# Tuning an antibody Fv against a chalcone isomerase domain-containing protein

Target, from Reinekea (possibly one domain of the protein): MIILIAVKSHLVYAADACETPPLLVGSSSLKVWLWDVYDVELKTTDGAYQRGIYPLQLEVTYKRAFSKKDLLSETQKQWQRFDLDAQQEQRWLQELNVFWPDISKQDRLRFQICADQTSRFFYNDRAIGRIEDPMFGDYFSLIWLDLDGPFPDMTRELIAQN

Starting Fv: VH: EVQLQQSGAELVRPGASVKLSCKASGYTSTSYEMHWVKQTPVHGLEWIGAIYLNDLDTVYNQKFKGKATLTADISSTTAYMELRSLTSEDSAVYFCISEGLFDGLSYWGQGTTLTVSS VL: DIVMTQSPSSLAVSAGEKVTLSCKSSQSLKEKLSRRDGLAWYQQKPGLSPTLLIYWASNRYSGVPDRFTGSGSGTDFTLTITSVQAEDLAVYYCKQFYGPDTFGGGTKLEIK

Predicted structure:
Amino acid sequence: MIILIAVKSHLVYAADACETPPLLVGSSSLKVWLWDVYDVELKTTDGAYQRGIYPLQLEVTYKRAFSKKDLLSETQKQWQRFDLDAQQEQRWLQELNVFWPDISKQDRLRFQICADQTSRFFYNDRAIGRIEDPMFGDYFSLIWLDLDGPFPDMTRELIAQN
Amino acid sequence: EVQLQQSGAELVRPGASVKLSCKASGYTSTSYEMHWVKQTPVHGLEWIGAIYLNDLDTVYNQKFKGKATLTADISSTTAYMELRSLTSEDSAVYFCISEGLFDGLSYWGQGTTLTVSS
Amino acid sequence: DIVMTQSPSSLAVSAGEKVTLSCKSSQSLKEKLSRRDGLAWYQQKPGLSPTLLIYWASNRYSGVPDRFTGSGSGTDFTLTITSVQAEDLAVYYCKQFYGPDTFGGGTKLEIK
């Protein structure tokens, strides 16, 4: 009886380990013509960005309100330039739909890729969900971190690349 | 298909206020802006301001601050513009224009004629 | 305010001719982050509301005939109409949306 409890507690500690990276790499702001949309920060363990090195964290501070439907639709649109399997894309959008909130002005949505390559989401510092698939974090972070994306100057500011 | 339906023509006296409406249909979300524009023969097209439908935040042309007030009812997808302290200079056709935040597309209402007569 | 200058103010051409309309801004309209130009072209036929022809300087709106071409970048923009048709009788406006919106004075196109 006591041995079974100890084994379960040990497994829970190993599965939940994710440390917030301490050092800022860069920050940027998205403005679309007249409207400030959000600020975004990238953090890593050593303050540098390198693709495939974890953990990393993106925190978005919104200046505009968005519905959950809008966030999901924009994520799907941003993923169109990647060669994702359509069934995988839909499974990820369904997972996000379970826990993503509607966004009000000044809300923060924080995203972490953990050292084990699983992903975590926080809404105003409250944990709201996780995604186990190790491929998810890369495709989601590349919405901001891909230099071939729609806002290359924002990406350069985030990854501190001149 | 996005469509904007504006309220009917208005005939008002100087010094009064008027509230014009613009009802949007065909959108599946509220992540768009409603702009208002004044058209006269003398000044052409003049931008008045915009309201973002999801959070009702506004930006105004400095020329129209104090003259125009933009509001919206998200539940009915209707934007409003109130024009106050009317003079003959406010006689014009007024258009509402919806713009998607990210797509660069815009759609115009049919226009509302305002006549301010003394 | 960003000043938009259109030329010519009016012109008349025969059907089938090519026309070129100019729109110049007092400052660059190129958005740093997206690299797009905050410039649109509109057509206003007599008695009607304006309608979108071109957005982001060169992108044709859905359903607009391919005889309409937007070009240019930064401060100098052009709307070209190849093989003008009778239904192209309108006033053509450019609008910047880089900052608080401003419109050009328009170009009136007549068909002989």

Numbering runs sequentially along each chain. HC and LC mark the antibody's heavy and light chains; unmarked residues belong to the target. No binding was measured, and all structures and outcomes are computed predictions.

The site has a hydrophobic stretch from Val32 to Trp35, with Phe66 nearby. The HC also meets charged Arg64, Asp70 and Lys105, while the LC reaches the helix containing Asp153.

## Variant 1: HC Asp55Asn + HC Val59Thr + LC Ser34Tyr

In CDR-H2, HC Asp55 salt-bridges Arg64 and hydrogen-bonds to the Ala65 backbone, while HC Val59 rests on Trp35. LC Ser34 meets Phe151. Predicted affinity falls sharply. No reliable pose emerges, so the lost charge is only one possible cause.

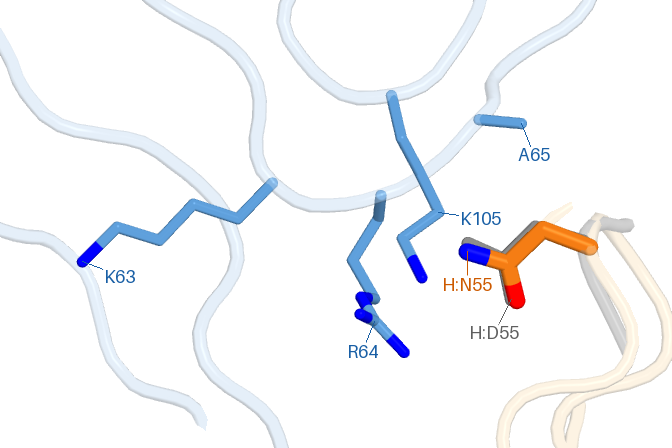
HC Asp55Asn overlaid on the earlier pose, with the old side chain gray, the new one orange, and target Lys63, Arg64, Ala65 and Lys105 blue. Each close-up shows one of several predicted models, with close polar atoms joined by dashes; the description keeps to bonds found in a majority of the models.

## Variant 2: HC Leu101Ile + LC Phe97Tyr

HC Leu101 in CDR-H3 nestles among Val32, Trp35 and Phe66; LC Phe97 in CDR-L3 lies against Trp33. Put simply, the pair is predicted to loosen binding. The tyrosine retains Trp33, but the isoleucine keeps only Trp35, suggesting that branching near the backbone fits this patch poorly.

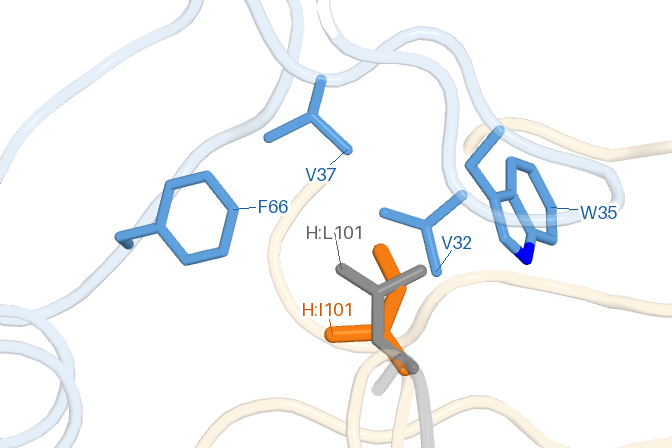
HC Leu101Ile beside Val32, Trp35, Val37 and Phe66.

## Variant 3: HC Ser29Ile + LC Lys32Arg + LC Tyr61Lys

HC Ser29 in CDR-H1 hydrogen-bonds to Asp70, LC Lys32 in CDR-L1 grazes Asp153 and Glu157, and LC Tyr61 has no lasting contact. The model suggests higher affinity, making this the running best.

The arginine salt-bridges Glu157. The isoleucine only brushes the target, but HC Thr30 gains a hydrogen bond to Ser67, and HC Ser31 now bonds to Asp70 through its backbone. Either loop could account for the gain.

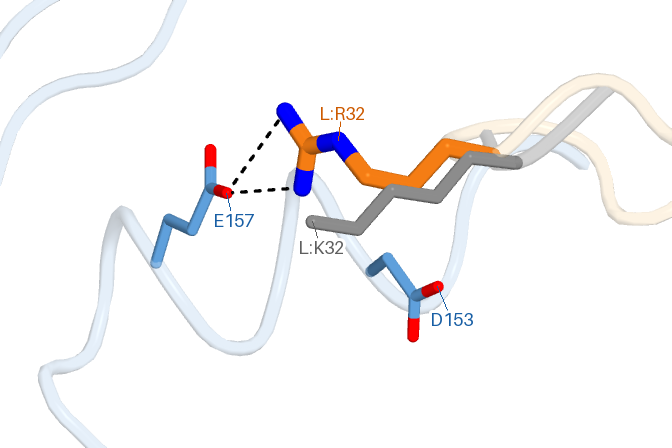
LC Lys32Arg beside Asp153 and Glu157.

## Variant 4: HC Thr28Met + HC Leu101Glu

HC Thr28 makes a backbone hydrogen bond to Lys69, and HC Leu101 occupies the hydrophobic patch. The predicted effect is strongly unfavorable. The pose is uncertain, although burying a carboxylate among nonpolar side chains is a plausible cost.

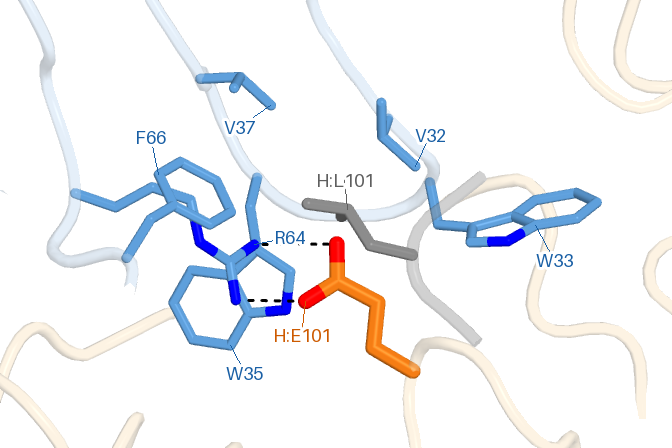
HC Leu101Glu with Val32, Trp35, Arg64 and Phe66.

## Variant 5: HC Glu33Leu + LC Phe97Tyr

HC Glu33 lies against Trp35 and hydrogen-bonds to it; LC Phe97 contacts Trp33. When both substitutions enter the running best, predicted binding holds about steady, and neither is kept. The leucine still meets Trp35, so nonpolar contact may offset the missing bond.

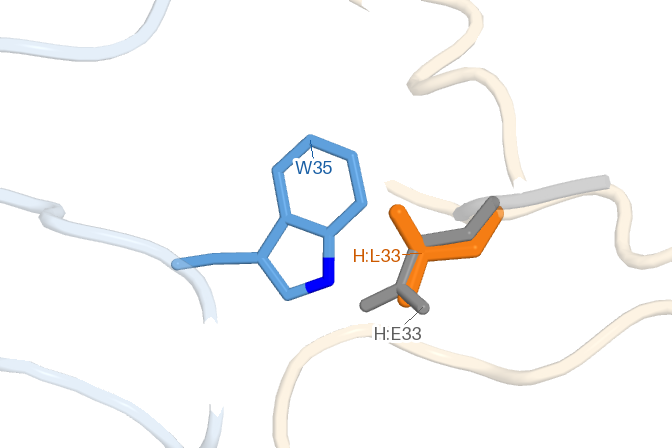
HC Glu33Leu beside Trp35.

## Variant 6: HC Ile29Pro + LC Asp37Trp

HC Ile29 skims Asp70 and Ser73, and LC Asp37 skims Trp33. Predicted affinity stays about the same, so the running best stands. The proline makes no persistent contact, and the tryptophan remains peripheral despite its bulk. Neighboring hydrogen bonds to Ser67 and Lys69 disappear, apparently at little cost.

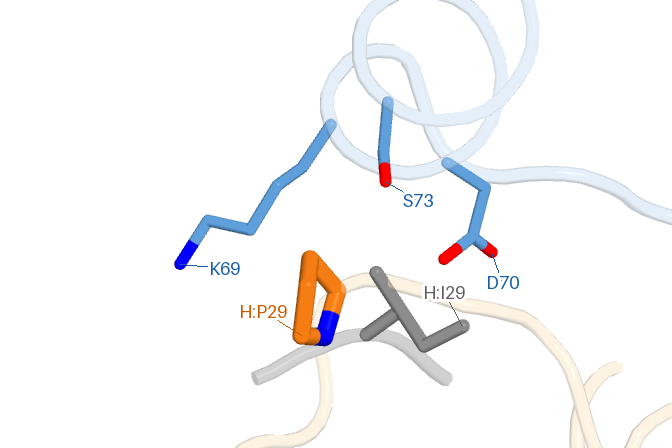
HC Ile29Pro near Lys69, Asp70 and Ser73.

## Variant 7: HC Ile51Met + HC Asn54Ser

HC Ile51 grazes Trp35, while HC Asn54 hydrogen-bonds to Asp70 and the Ala65 backbone. The model leaves affinity roughly where it was, and the pair is dropped. The methionine stays marginal. The serine touches Ala65 but makes neither bond, suggesting that these bonds offer little net benefit.

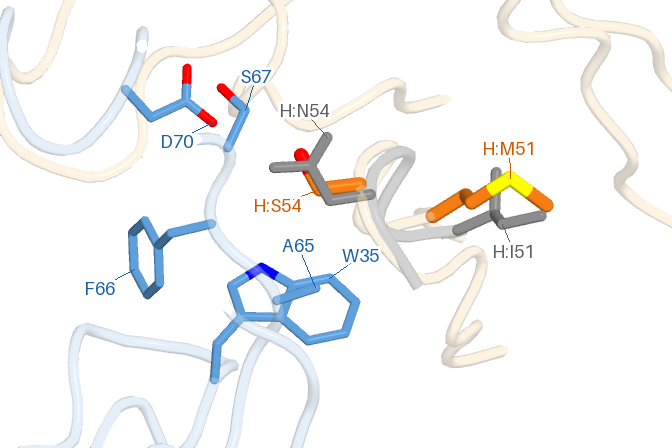
HC Ile51Met + HC Asn54Ser with Trp35, Ala65 and Asp70.

## Variant 8: HC Asp55Trp + LC Gly99Ile

HC Asp55 pairs with Arg64 beside Ala65 and Lys105; LC Gly99 just reaches Leu34. The combination is predicted to be highly unfavorable, and no dependable pose results. Lost charge pairing or crowding from either larger residue could be responsible.

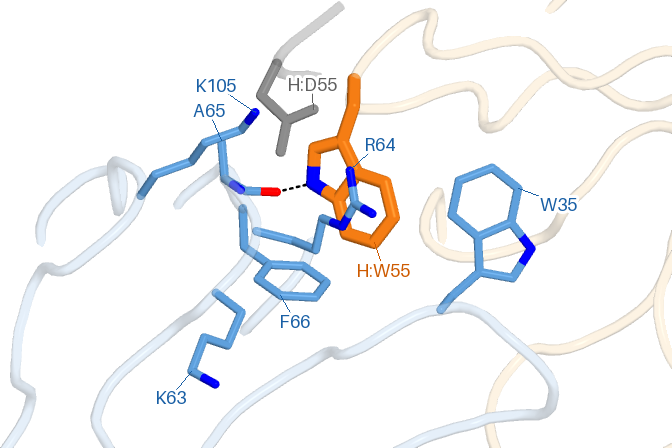
HC Asp55Trp with Trp35, Arg64, Ala65 and Lys105.

## Variant 9: LC Pro100Glu

LC Pro100 in CDR-L3 rests against Leu34. When glutamate replaces it, modelled binding is essentially unchanged, and the proline stays. The glutamate only brushes Leu34, so close packing here seems dispensable.

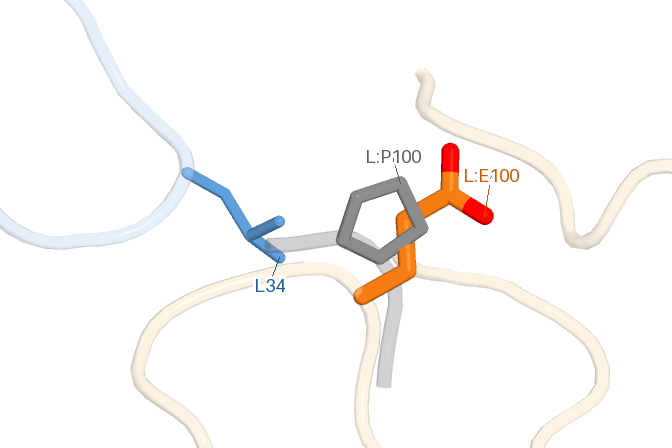
LC Pro100Glu beside Leu34.

## Variant 10: LC Lys30Val

LC Lys30 in CDR-L1 has no consistent target partner. Predicted affinity remains about level, and the lysine is retained. Valine finds no partner either, which probably explains the indifference.

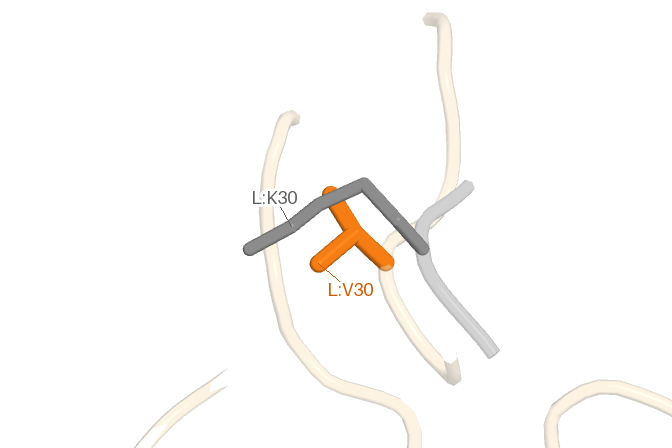
LC Lys30Val, with no target residue close enough to draw.

## Variant 11: HC Leu101Ile + LC Arg35Glu

HC Leu101 contacts Val32, Trp35 and Phe66. LC Arg35 salt-bridges Asp153 but sits near positive Arg156. In short, this variant is predicted to hold the target less tightly.

The charge reversal trades partners, pairing with Arg156 while facing negative Asp153. The isoleucine again keeps only Trp35, making lost packing the likelier cause.

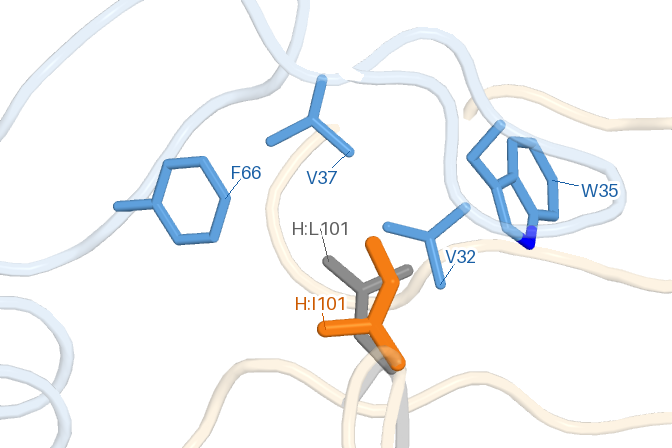
HC Leu101Ile with Val32, Trp35, Val37 and Phe66.

## Variant 12: HC Gly100Glu + LC Phe97Tyr

HC Gly100 in CDR-H3 has no stable contact, and LC Phe97 lies against Trp33. The model puts affinity higher than before, and both substitutions join the running best.

The glutamate just reaches Lys77, and the tyrosine preserves the Trp33 contact. HC Leu101 exchanges Val32 for Val37, which HC Phe102 also engages. Since earlier variants with this tyrosine show no gain, the glutamate may contribute through charge attraction or loop shape, though it is not tested alone.

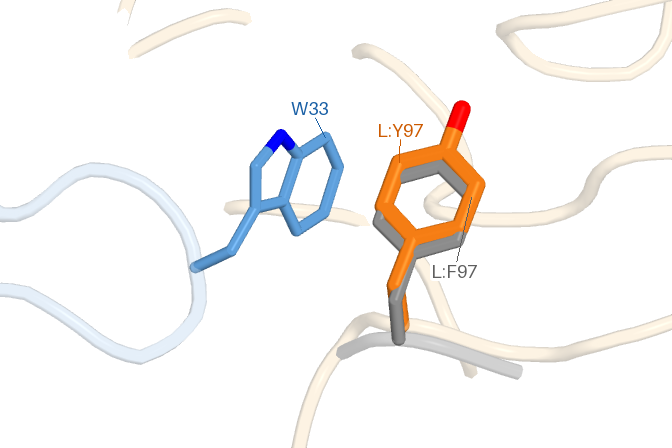
LC Phe97Tyr beside Trp33.

## Variant 13: HC Tyr52Thr + HC Leu101Ile

HC Tyr52 lies against Trp35 and Arg64 and hydrogen-bonds to the Ala65 backbone. HC Leu101 now touches Trp35, Val37 and Phe66. The computed effect is severely unfavorable.

The threonine loses the hydrogen bond, the isoleucine leaves its hydrophobic partners for Arg64, and the HC Asp55 salt bridge breaks. Together, the substitutions appear to unsettle the center of the interface.

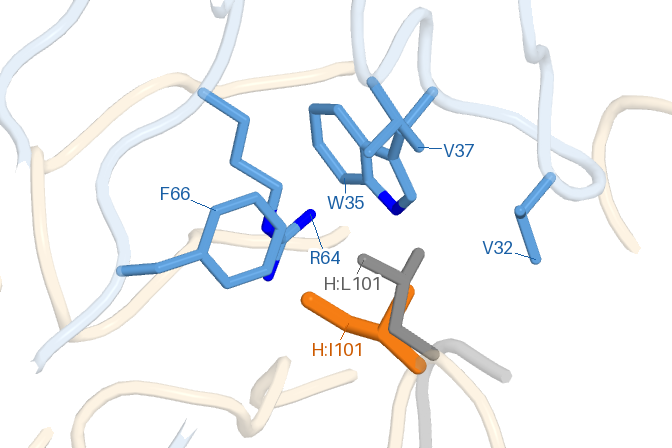
HC Leu101Ile with Trp35, Val37, Arg64 and Phe66.

## Variant 14: HC Thr30Ile + LC Arg32Lys

HC Thr30 hydrogen-bonds to Asp70 through both backbone and side chain, and LC Arg32 pairs with Glu157. When these substitutions are introduced, predicted binding declines steeply. The lysine preserves the salt bridge, whereas the isoleucine loses both bonds, pointing to the threonine as the more important residue.

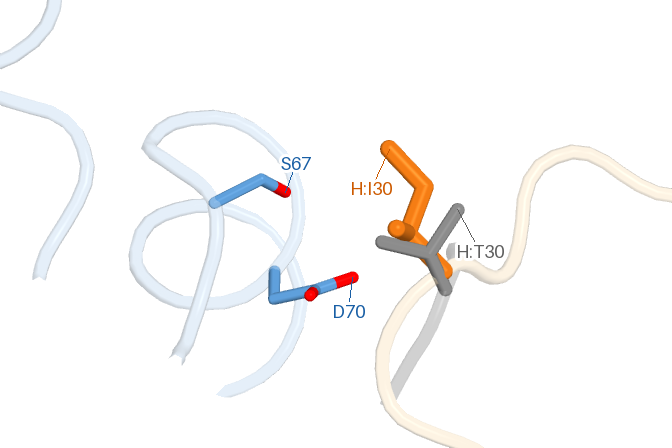
HC Thr30Ile near Ser67 and Asp70.

## Variant 15: HC Asn54Gly

HC Asn54 in CDR-H2 bonds to Asp70 and the Ala65 backbone. Predicted affinity goes up, and this becomes the running best. Glycine merely grazes Ala65, so the contacts do not explain the gain. Its backbone freedom may let the loop settle with less strain.

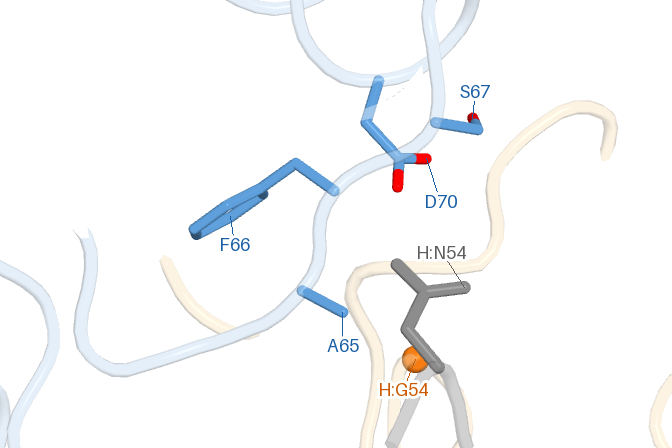
HC Asn54Gly near Ala65, Phe66, Ser67 and Asp70.

## Variant 16: HC Asp55Glu + LC Glu31Ile

HC Asp55 pairs with Arg64, while LC Glu31 rests on Trp33 and hydrogen-bonds to its backbone. Put simply, the modelled grip becomes much weaker.

The new glutamate salt-bridges both Arg64 and Lys105, but HC Asp57 loses its bridge to Lys105. The isoleucine disengages, and Trp33 gains HC contacts. Loss of the LC anchor may shift this target loop, although the longer acid could also contribute.

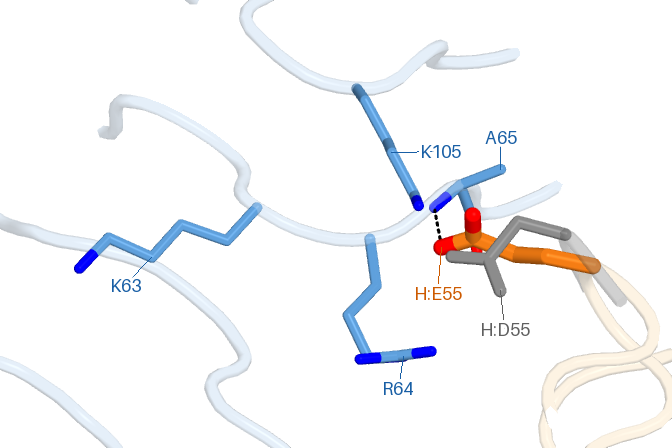
HC Asp55Glu with Lys63, Arg64, Ala65 and Lys105.

## Variant 17: HC Ile29His + HC Asp57Phe + LC Trp56Tyr

HC Ile29 now rests against Asp70, HC Asp57 salt-bridges Arg64 and Lys105, and LC Trp56 brushes Trp33. The model suggests lower affinity. The histidine keeps Asp70, the tyrosine meets Trp33, and the phenylalanine lies against Trp35 and Arg64. The added packing probably fails to repay the lost salt bridges.

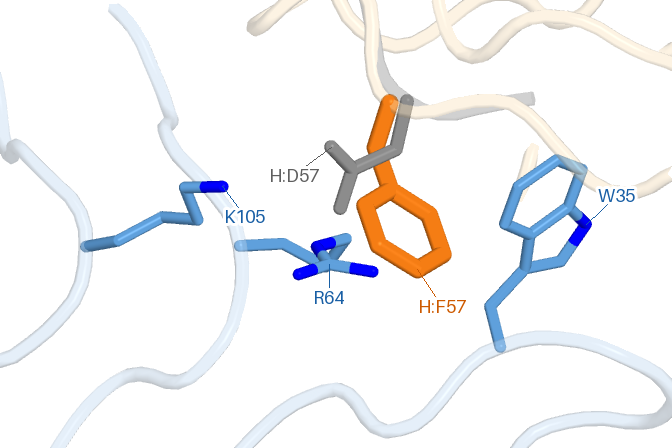
HC Asp57Phe with Trp35, Arg64 and Lys105.

## The final design and what the target favors

Variant 15 is the overall best, with predicted binding far better than at the start. It carries HC Ser29Ile + HC Asn54Gly + HC Gly100Glu + LC Lys32Arg + LC Tyr61Lys + LC Phe97Tyr.

Final Fv: VH: EVQLQQSGAELVRPGASVKLSCKASGYTITSYEMHWVKQTPVHGLEWIGAIYLGDLDTVYNQKFKGKATLTADISSTTAYMELRSLTSEDSAVYFCISEELFDGLSYWGQGTTLTVSS VL: DIVMTQSPSSLAVSAGEKVTLSCKSSQSLKERLSRRDGLAWYQQKPGLSPTLLIYWASNRKSGVPDRFTGSGSGTDFTLTITSVQAEDLAVYYCKQYYGPDTFGGGTKLEIK

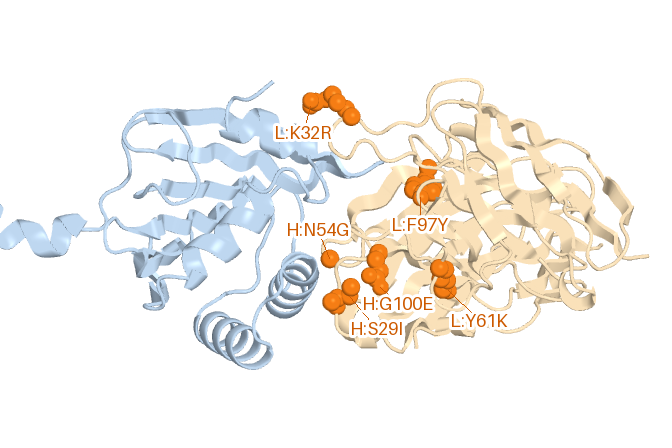
The final complex, with the target pale blue, the binder pale orange, and side chains that differ from the start as orange spheres.

The predictions favor a hydrophobic and aromatic center: HC Tyr52 and HC Leu101 against Trp35, HC Phe102 against Val32, Val37 and Phe66, and LC Tyr97 and LC Tyr98 against Trp33.

Around it, they favor matched polar partners. HC Asp55 and HC Asp57 face Arg64 and Lys105, HC Glu100 and HC Asp103 salt-bridge Lys77 in the final model, and a positive residue at LC position 32 meets Glu157. HC Thr30 hydrogen-bonds to Asp70, and LC Glu31 to the Trp33 backbone. Glycine is preferred at HC position 54, the only gain traced to a single substitution.

The predictions disfavor variants that put isoleucine or glutamate at HC position 101, replace HC Asp55 or HC Asp57, shrink HC Tyr52, or make HC Thr30 or LC Glu31 nonpolar. Each of these cautions is inferred from combined substitutions.